Mutations in a minibinder designed against YdfG

The target was the NADP-dependent 3-hydroxy acid dehydrogenase YdfG from Elysia.

Target sequence: MMTSLHEDDWDKMVDVNCKGLLNGIGAVLGGMVERKKGHIVNISSDSGLKGFIGVSVYCGTKFFVEGVTESMRQEVAKHNVKVTTIQPGFVALDGPERAQKDPEAFALCSPPADLEVLQPENIAQAVLYAVSQPSFVAVNQMLVQPTGQPL

Starting binder sequence: SIRTQTFRFRLGEVSIEITITIVEDDDDDDVQVQLLFRFENDDYDIVINLVIVFRGDGDVRVRVSESAGDNSVTVTLRQGDDEETVTFRVR

Backbone model:
């Protein structure tokens, strides 16, 4: 929580969510630009579009990623390199076994009980759509949420 | 701590590289895992990035597997009894 201020925790979140992403994608991006061929798909979160109570620094790192990714996309578009951000809402956790084994931890970060949530296949189909477009068509952002999720 | 592992293999004509970066917090906070999948052949070069967060302080163990029958790759991340699985089917 933001109200429990631990600068070391903030540094580690920034190191992984922000610097790690930039370093990993940056390492492959140069080759894509040189070859004028490539497509980066960043599976982000709807928390990169708005803040949520209790996860303020996490949301901040996602906003950072969204902003830098958008600038990067603009810079590489002239080299026929695409950058897509997919922002899922609530997605079902893998397997009912996990929910059964740790229901209290699951409930703290879980969607409302009556919400029909996305399945991983729904996100996979969004990725497939984005990467299947002809070279002159770019899907830049795709927000995919359960119909019942208000945002 | 920060640790990174890279796995490389092929399914058919598709070269696959999976880079997994795990960041563990000293203060019982979250463990964050960045997954970077690269799928490359003569026709395409696709990189997919996602971050998975484990709520808890346990070590996260990594397993990467492939299935030629399903033409898929799977990353399994486990923290104690908590498990997350990410699967991509390739063509």
């Amino acid at each position: 929580m933001m109200t429990s201020l631990h600068e070391d925790d903030w540094d580690k979140m920034v190191d992984v969510n922000c610097k790690g992403l930039l370093n990993g994608i940056g390492a492959v991006l140069g080759g894509m630009v040189e070859r004028k061929k490539g497509h980066i798909v960043n599976i982000s979160s709807d928390s990169g579009l708005k803040g949520f109570i209790g996860v303020s620094v996490y949301c901040g790192t996602k906003f950072f990623v969204e902003g830098v990714t958008e600038s990067m996309r603009q810079e590489v578009a002239k080299h026929n390199v695409k950058v897509t951000t997919i922002q899922p809402g609530f997605v079902a956790l893998d397997g009912p076994e996990r929910a059964q084994k740790d229901p209290e931890a699951f409930a703290l970060c879980s969607p409302p009980a009556d919400l029909e949530v996305l399945q991983p296949e729904n996100i996979a189909q969004a990725v497939l759509y984005a990467v299947s477009q002809p070279s002159f068509v770019a899907v830049n952002q795709m927000l995919v949420q359960p119909t019942g999720q208000p945002l | 701590s920060i640790r990174t592992q890279t796995f490389r293999f092929r399914l058919g004509e598709v070269s696959i590289e999976i880079t997994i970066t795990i960041v563990e917090d000293d203060d019982d906070d979250d463990v964050q895992v960045q997954l970077l999948f690269r799928f490359e052949n003569d026709d395409y070069d696709i990189v997919i990035n996602l971050v998975i967060v484990f709520r808890g302080d346990g070590d996260v163990r990594v397993r990467v597997s492939e299935s030629a029958g399903d033409n898929s790759v799977t990353v399994t991340l486990r923290q104690g009894d908590d498990e997350e699985t990410v699967t991509f089917r390739v063509r």

All structures and outcomes here were predicted by computation and judged at the binding interface, not measured.

Round 1. The binder mutations Q32Y and D81R left predicted binding essentially unchanged. In strand 3, Gln32 had hydrogen-bonded to the target's Asn17, whereas the larger tyrosine lay against Lys12, Met13 and Val16 of the same helix, possibly an even trade of polar contact for packing. Loop position 81 made no lasting contact either way. The starting design remained the template, the best design so far.

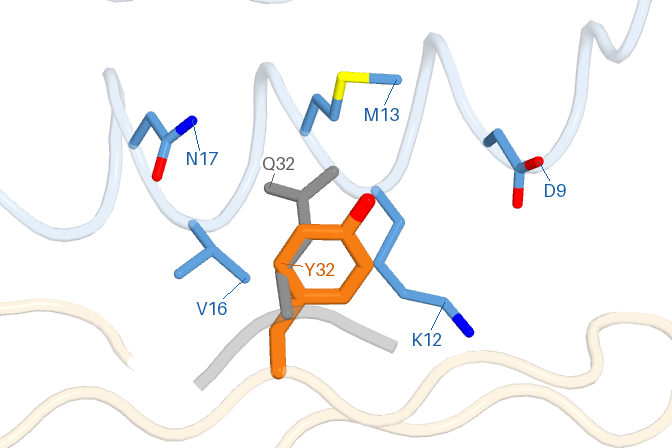
Q32Y near the target's Lys12, Met13, Val16 and Asn17, with the old side chain in gray, the new one in orange and target residues in blue. Throughout, dashed lines are the polar contacts of just the one model drawn; the text follows the consensus of the predictions, so the two can differ.

Round 2. D25R with D45L was computed to be strongly unfavorable, and the pair was dropped. The variant could not be placed reliably on the target, so only the old contacts offered clues. Loop residue Asp25 had sat near the target's like-charged Asp9, where arginine might have been expected to help. Asp45, in strand 4, had formed a salt bridge with the target's Arg35 and paired its backbone with His39. Leucine cannot make that salt bridge, which made it the likelier cause.

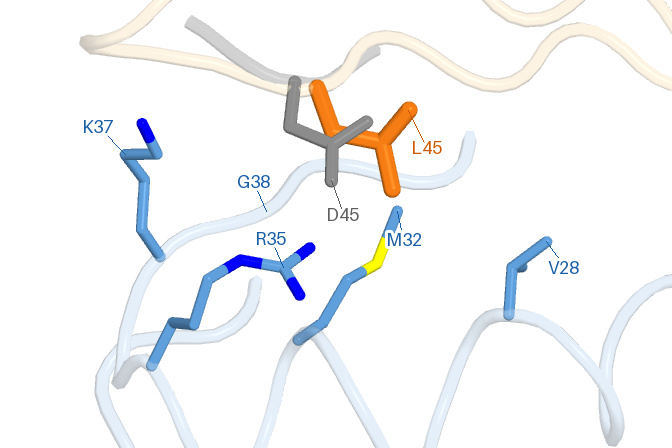
D45L, laid onto the template's pose, with the target's Met32, Arg35 and Lys37.

Round 3. Q34Y and R55N reduced predicted binding and were not kept. Gln34, in strand 3, had only grazed the target's Gly20 and Leu21, while tyrosine packed against Val16 and Asn17 and hydrogen-bonded to the latter. Position 55, in strand 4, went from no stable contact to brushing the target's Arg98 and Lys101. These added contacts did not explain the decline, although the binder's Asp82 also came near the target's Asp94, a possible repulsion.

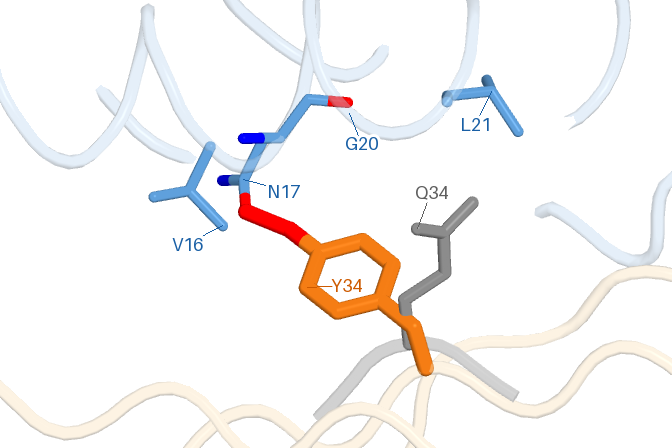
Q34Y with the target's Val16, Asn17, Gly20 and Leu21.

Round 4. E40Q and N49T made no real difference to predicted binding, so the template stood. Position 40, in strand 3, lost a marginal contact with the target's Arg35. In strand 4, Thr49 gave up asparagine's packing against the target's Leu21 but kept the hydrogen bond to Asn42 and the backbone pairing with Val41 and Ile43. Threonine suits β-strands, and preserving that pairing may have been enough.

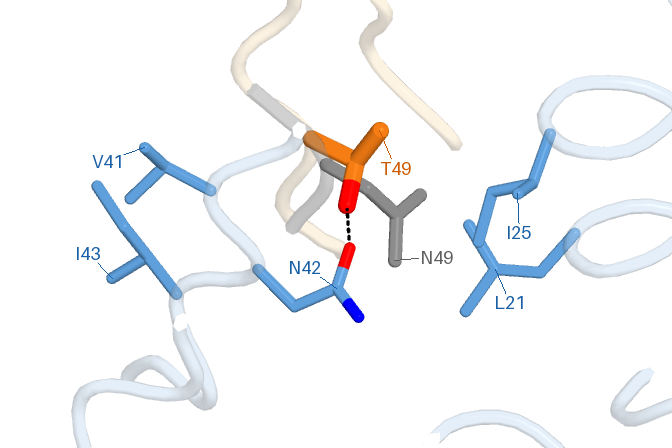
N49T with the target's Leu21, Val41, Asn42 and Ile43.

Round 5. With D29N and T85R, predicted binding was again about the same, and neither was retained. Loop residue 29 gained a faint contact with the target's Lys101, and residue 85, in strand 7, lost one with Asp94. Both lay at the fringe, where even a change of charge apparently mattered little.

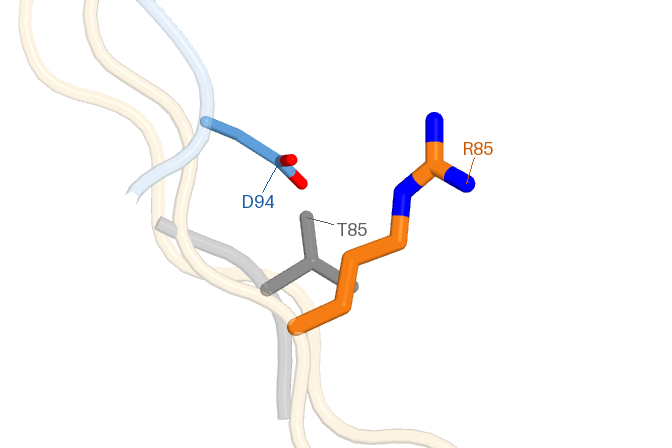
T85R and the target's Asp94.

Round 6. D30L and V47M improved predicted binding, and this variant became the template. Asp30, in strand 3, had made no consistent contact, whereas leucine packed against the target's Asp9 and Ala99. In strand 4, the longer, flexible Met47 lay over the target's Gly24 and Val28, where valine had touched Met32, and backbone pairing with His39 and Val41 persisted. A helical glycine leaves a hollow that methionine could plausibly fill. The binder's Glu40 also gained a salt bridge to the target's Arg35. This round alone could not apportion the credit.

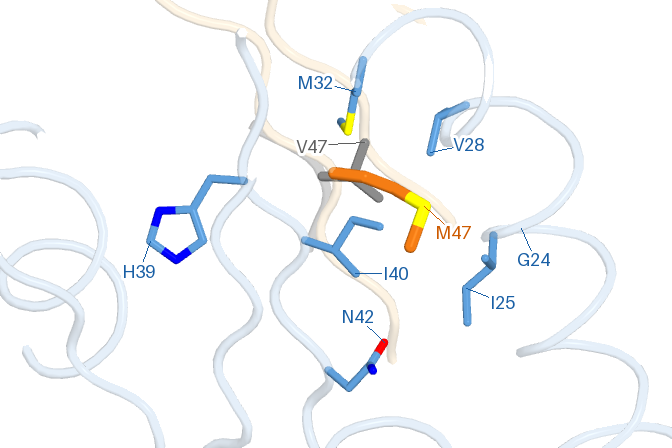
V47M with the target's Gly24, Val28, Met32 and His39.

Round 7. Q32Y and E84F together were computed to be favorable, and both were carried into a new template. Gln32 had by now packed against the target's Lys12, Met13 and Val16; tyrosine kept those contacts but lost a hydrogen bond to the Lys12 backbone. In strand 7, Glu84 had touched the target's Leu93 and formed a salt bridge with Arg98, while phenylalanine rested on Pro120, a good partner for an aromatic ring. The binder's Ile52 and Arg55 gained packing against the target's Asp94 and Phe106, respectively. Round 1 hinted that Phe84 contributed more than Tyr32, though the background had differed.

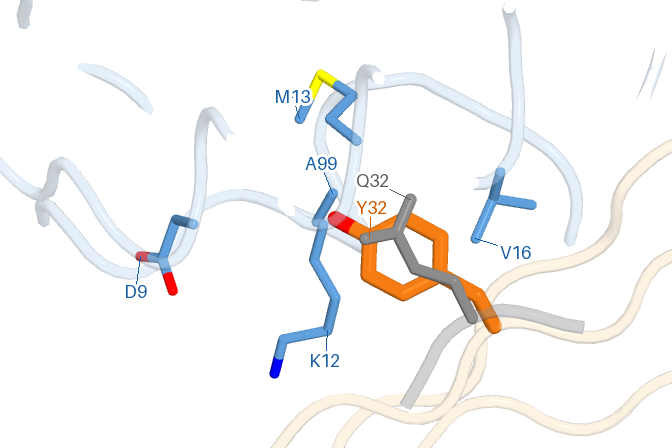
Q32Y with the target's Lys12, Met13 and Val16.

Round 8. D28R and R55P were computed to be roughly neutral and were not adopted. Loop residue Asp28 had formed salt bridges with the target's Lys12 and Lys101 while sitting near the like-charged Asp9. Arginine gave up those bridges and packed against Asp9. Pro55 touched the target's Arg98, replacing arginine's packing on Phe106 and hydrogen bond to the Gln100 backbone. Either these contacts were dispensable or gains and losses cancelled.

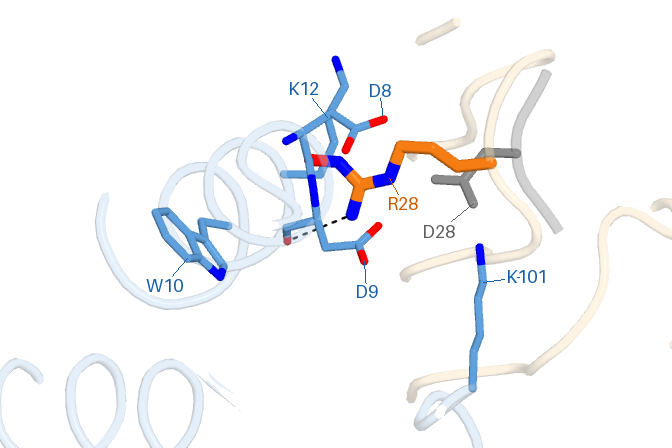
D28R with the target's Asp9, Lys12 and Lys101.

Round 9. N49G and I52F, both in strand 4, sharply reduced predicted binding and were discarded. Gly49 kept the backbone pairing with the target's Val41 and Ile43 but lost the packing against Leu21. Thr49 had lost that packing harmlessly, so any cost from glycine more likely came from loosening the strand or having no side chain at all. Phe52 only skimmed the target's Leu93, where isoleucine had packed against Asp94, and the neighboring Val53 lost its backbone hydrogen bond to the target's Arg98. Either mutation could have been responsible.

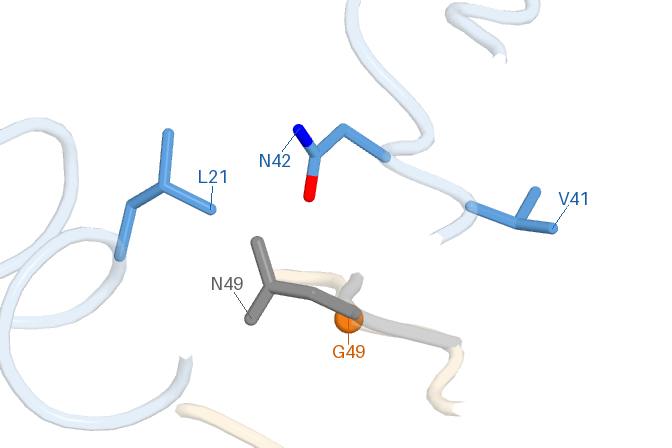
N49G with the target's Leu21, Val41 and Asn42.

Round 10. For I46A with M47E, the computed effect was highly unfavorable, and the template was kept. Ile46, in strand 4, had packed against the target's Val131, whereas the short alanine made only glancing contact with Met32 and His39. Glu47 retained methionine's contacts, including the target's Gly24 and Val28, but set a charge against that nonpolar surface. Lost hydrophobic packing and the cost of burying a carboxylate were both plausible causes.

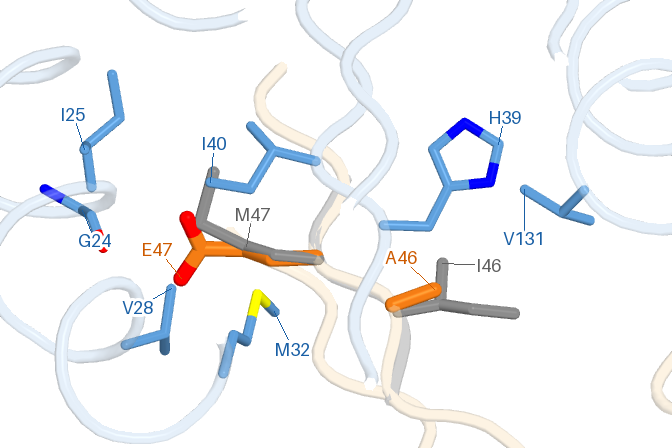
I46A and M47E with the target's Gly24, Val28, Met32 and Val131.

Round 11. D43R and E83D left predicted binding about where it was, and the template did not change. Loop position 43 still only brushed the target's Lys37, as did position 83, in strand 7, with Leu93. The salt bridge from the binder's Glu40 to the target's Arg35 disappeared, suggesting that it was not essential.

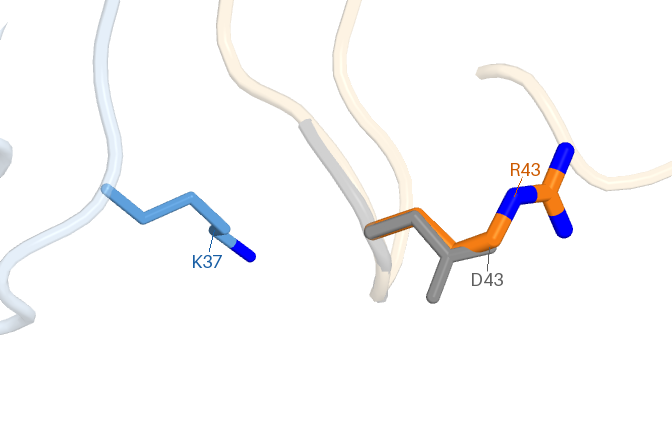
D43R beside the target's Lys37.

Round 12. After D28R and M47V, predicted binding was greatly reduced, and both were set aside. Arg28 exchanged aspartate's salt bridges for one with the target's Asp9 and hydrogen-bonded to the Asp8 backbone. Val47 kept its backbone pairing and touched the target's Val28 and Met32, but no longer reached Gly24. Because D28R had been tolerated in round 8, the return to valine was the likelier cause, although neither mutation was tested alone.

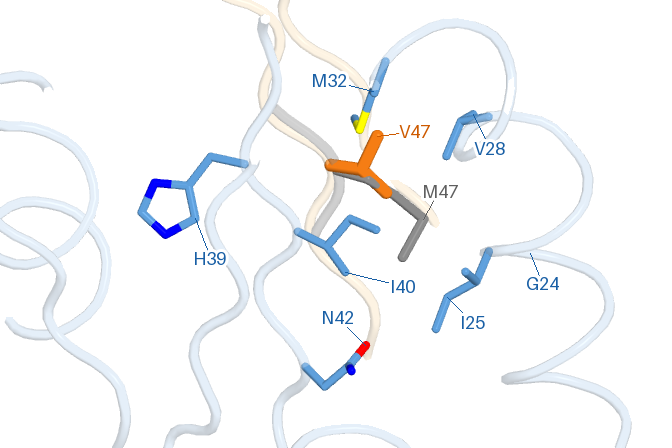
M47V with the target's Gly24, Val28 and Met32.

Round 13. Q34L with F84H was computed to be unfavorable and was not carried forward. In this template, Gln34 packed against the target's Gly20 and hydrogen-bonded to its backbone, and leucine kept only the packing. The smaller, more polar His84 touched the target's Leu93 instead of Pro120. The lost hydrogen bond, the lost ring contact, or both may have mattered.

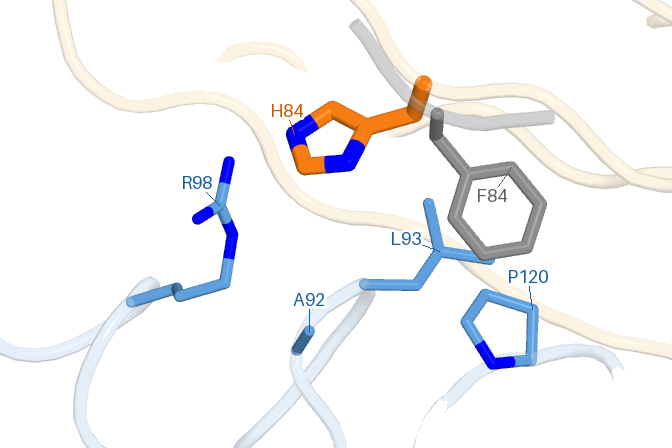
F84H with the target's Leu93, Arg98 and Pro120.

Round 14. I52S and R55I reduced predicted binding, leaving the template in place. Ser52 made only slight contact with the target's Leu93 and Asp94, losing isoleucine's packing. Ile55 lay against the target's Arg98 and Ala99 instead of Gln100 and Phe106. Proline had given up the same arginine contacts in round 8 without evident cost, which pointed tentatively to Ser52.

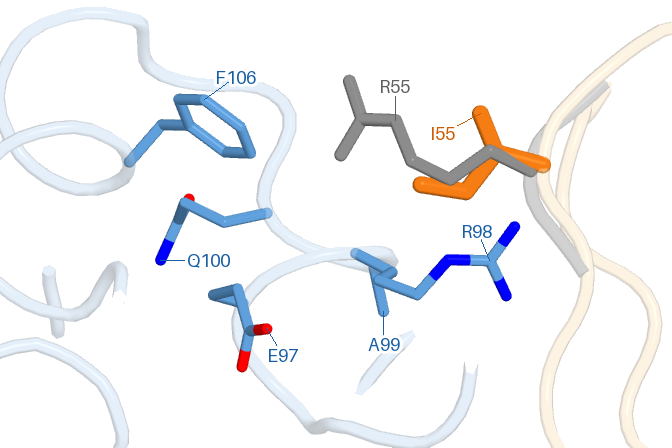
R55I with the target's Arg98, Ala99, Gln100 and Phe106.

Round 15. Q34F and D45N were computed to be strongly unfavorable and were not kept. Phe34 packed against the target's Gly20 but could not form glutamine's hydrogen bond. Asn45 preserved the packing on the target's Met32 and backbone pairing with His39, yet lost the Arg35 salt bridge and the Lys37 contact. Asparagine is nearly aspartate's shape, so together with round 2 this suggested that the charge mattered, though Phe34 may have shared the blame.

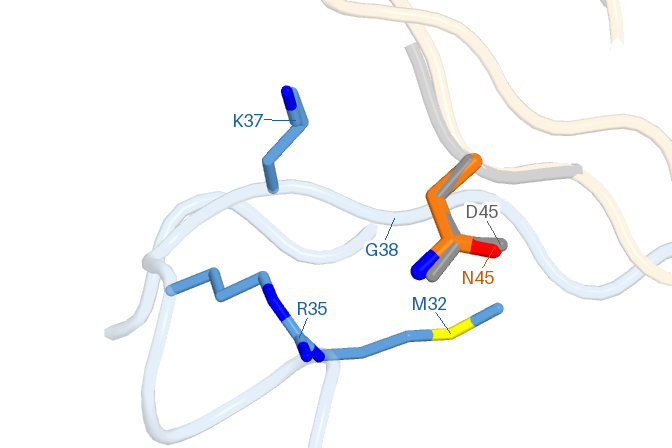
D45N with the target's Met32, Arg35 and Lys37.

The best design was the template from round 7, carrying D30L, Q32Y, V47M and E84F. Its interface was confidently modelled, and its predicted binding was greatly improved over the start.

Final binder sequence: SIRTQTFRFRLGEVSIEITITIVEDDDDDLVYVQLLFRFENDDYDIMINLVIVFRGDGDVRVRVSESAGDNSVTVTLRQGDDEFTVTFRVR

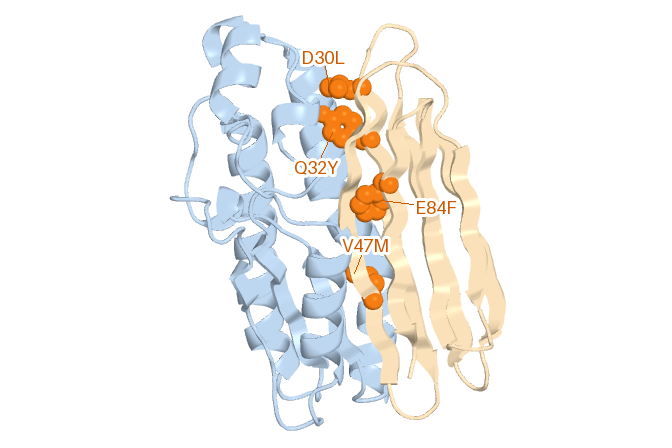
The final complex, with the target in pale blue, the binder in pale orange and side chains that differ from the start as orange spheres.

The predictions favored a binder whose strand 4 paired with the target's His39, Val41 and Ile43. Along that strand, they favored an acidic Asp45 facing the target's Arg35, a bulky hydrophobic Ile46 against Val131, a long nonpolar Met47 over Gly24 and Val28, asparagine or threonine at position 49, and Ile52 against Asp94. Around it, the preferred binder had Leu30 by the target's Ala99, Tyr32 on the helix bearing Met13 and Val16, Gln34 hydrogen-bonded to Gly20, and an aromatic Phe84 on Pro120.

Since mutations came in pairs, these preferences remained inferences. The predictions argued against removing the charge at binder position 45, shrinking 46, shortening or charging 47, putting glycine at 49, and replacing Gln34, Ile52 or Phe84 with the residues tried. Changes at the peripheral binder positions 29, 43, 81, 83 and 85 offered no computed gain.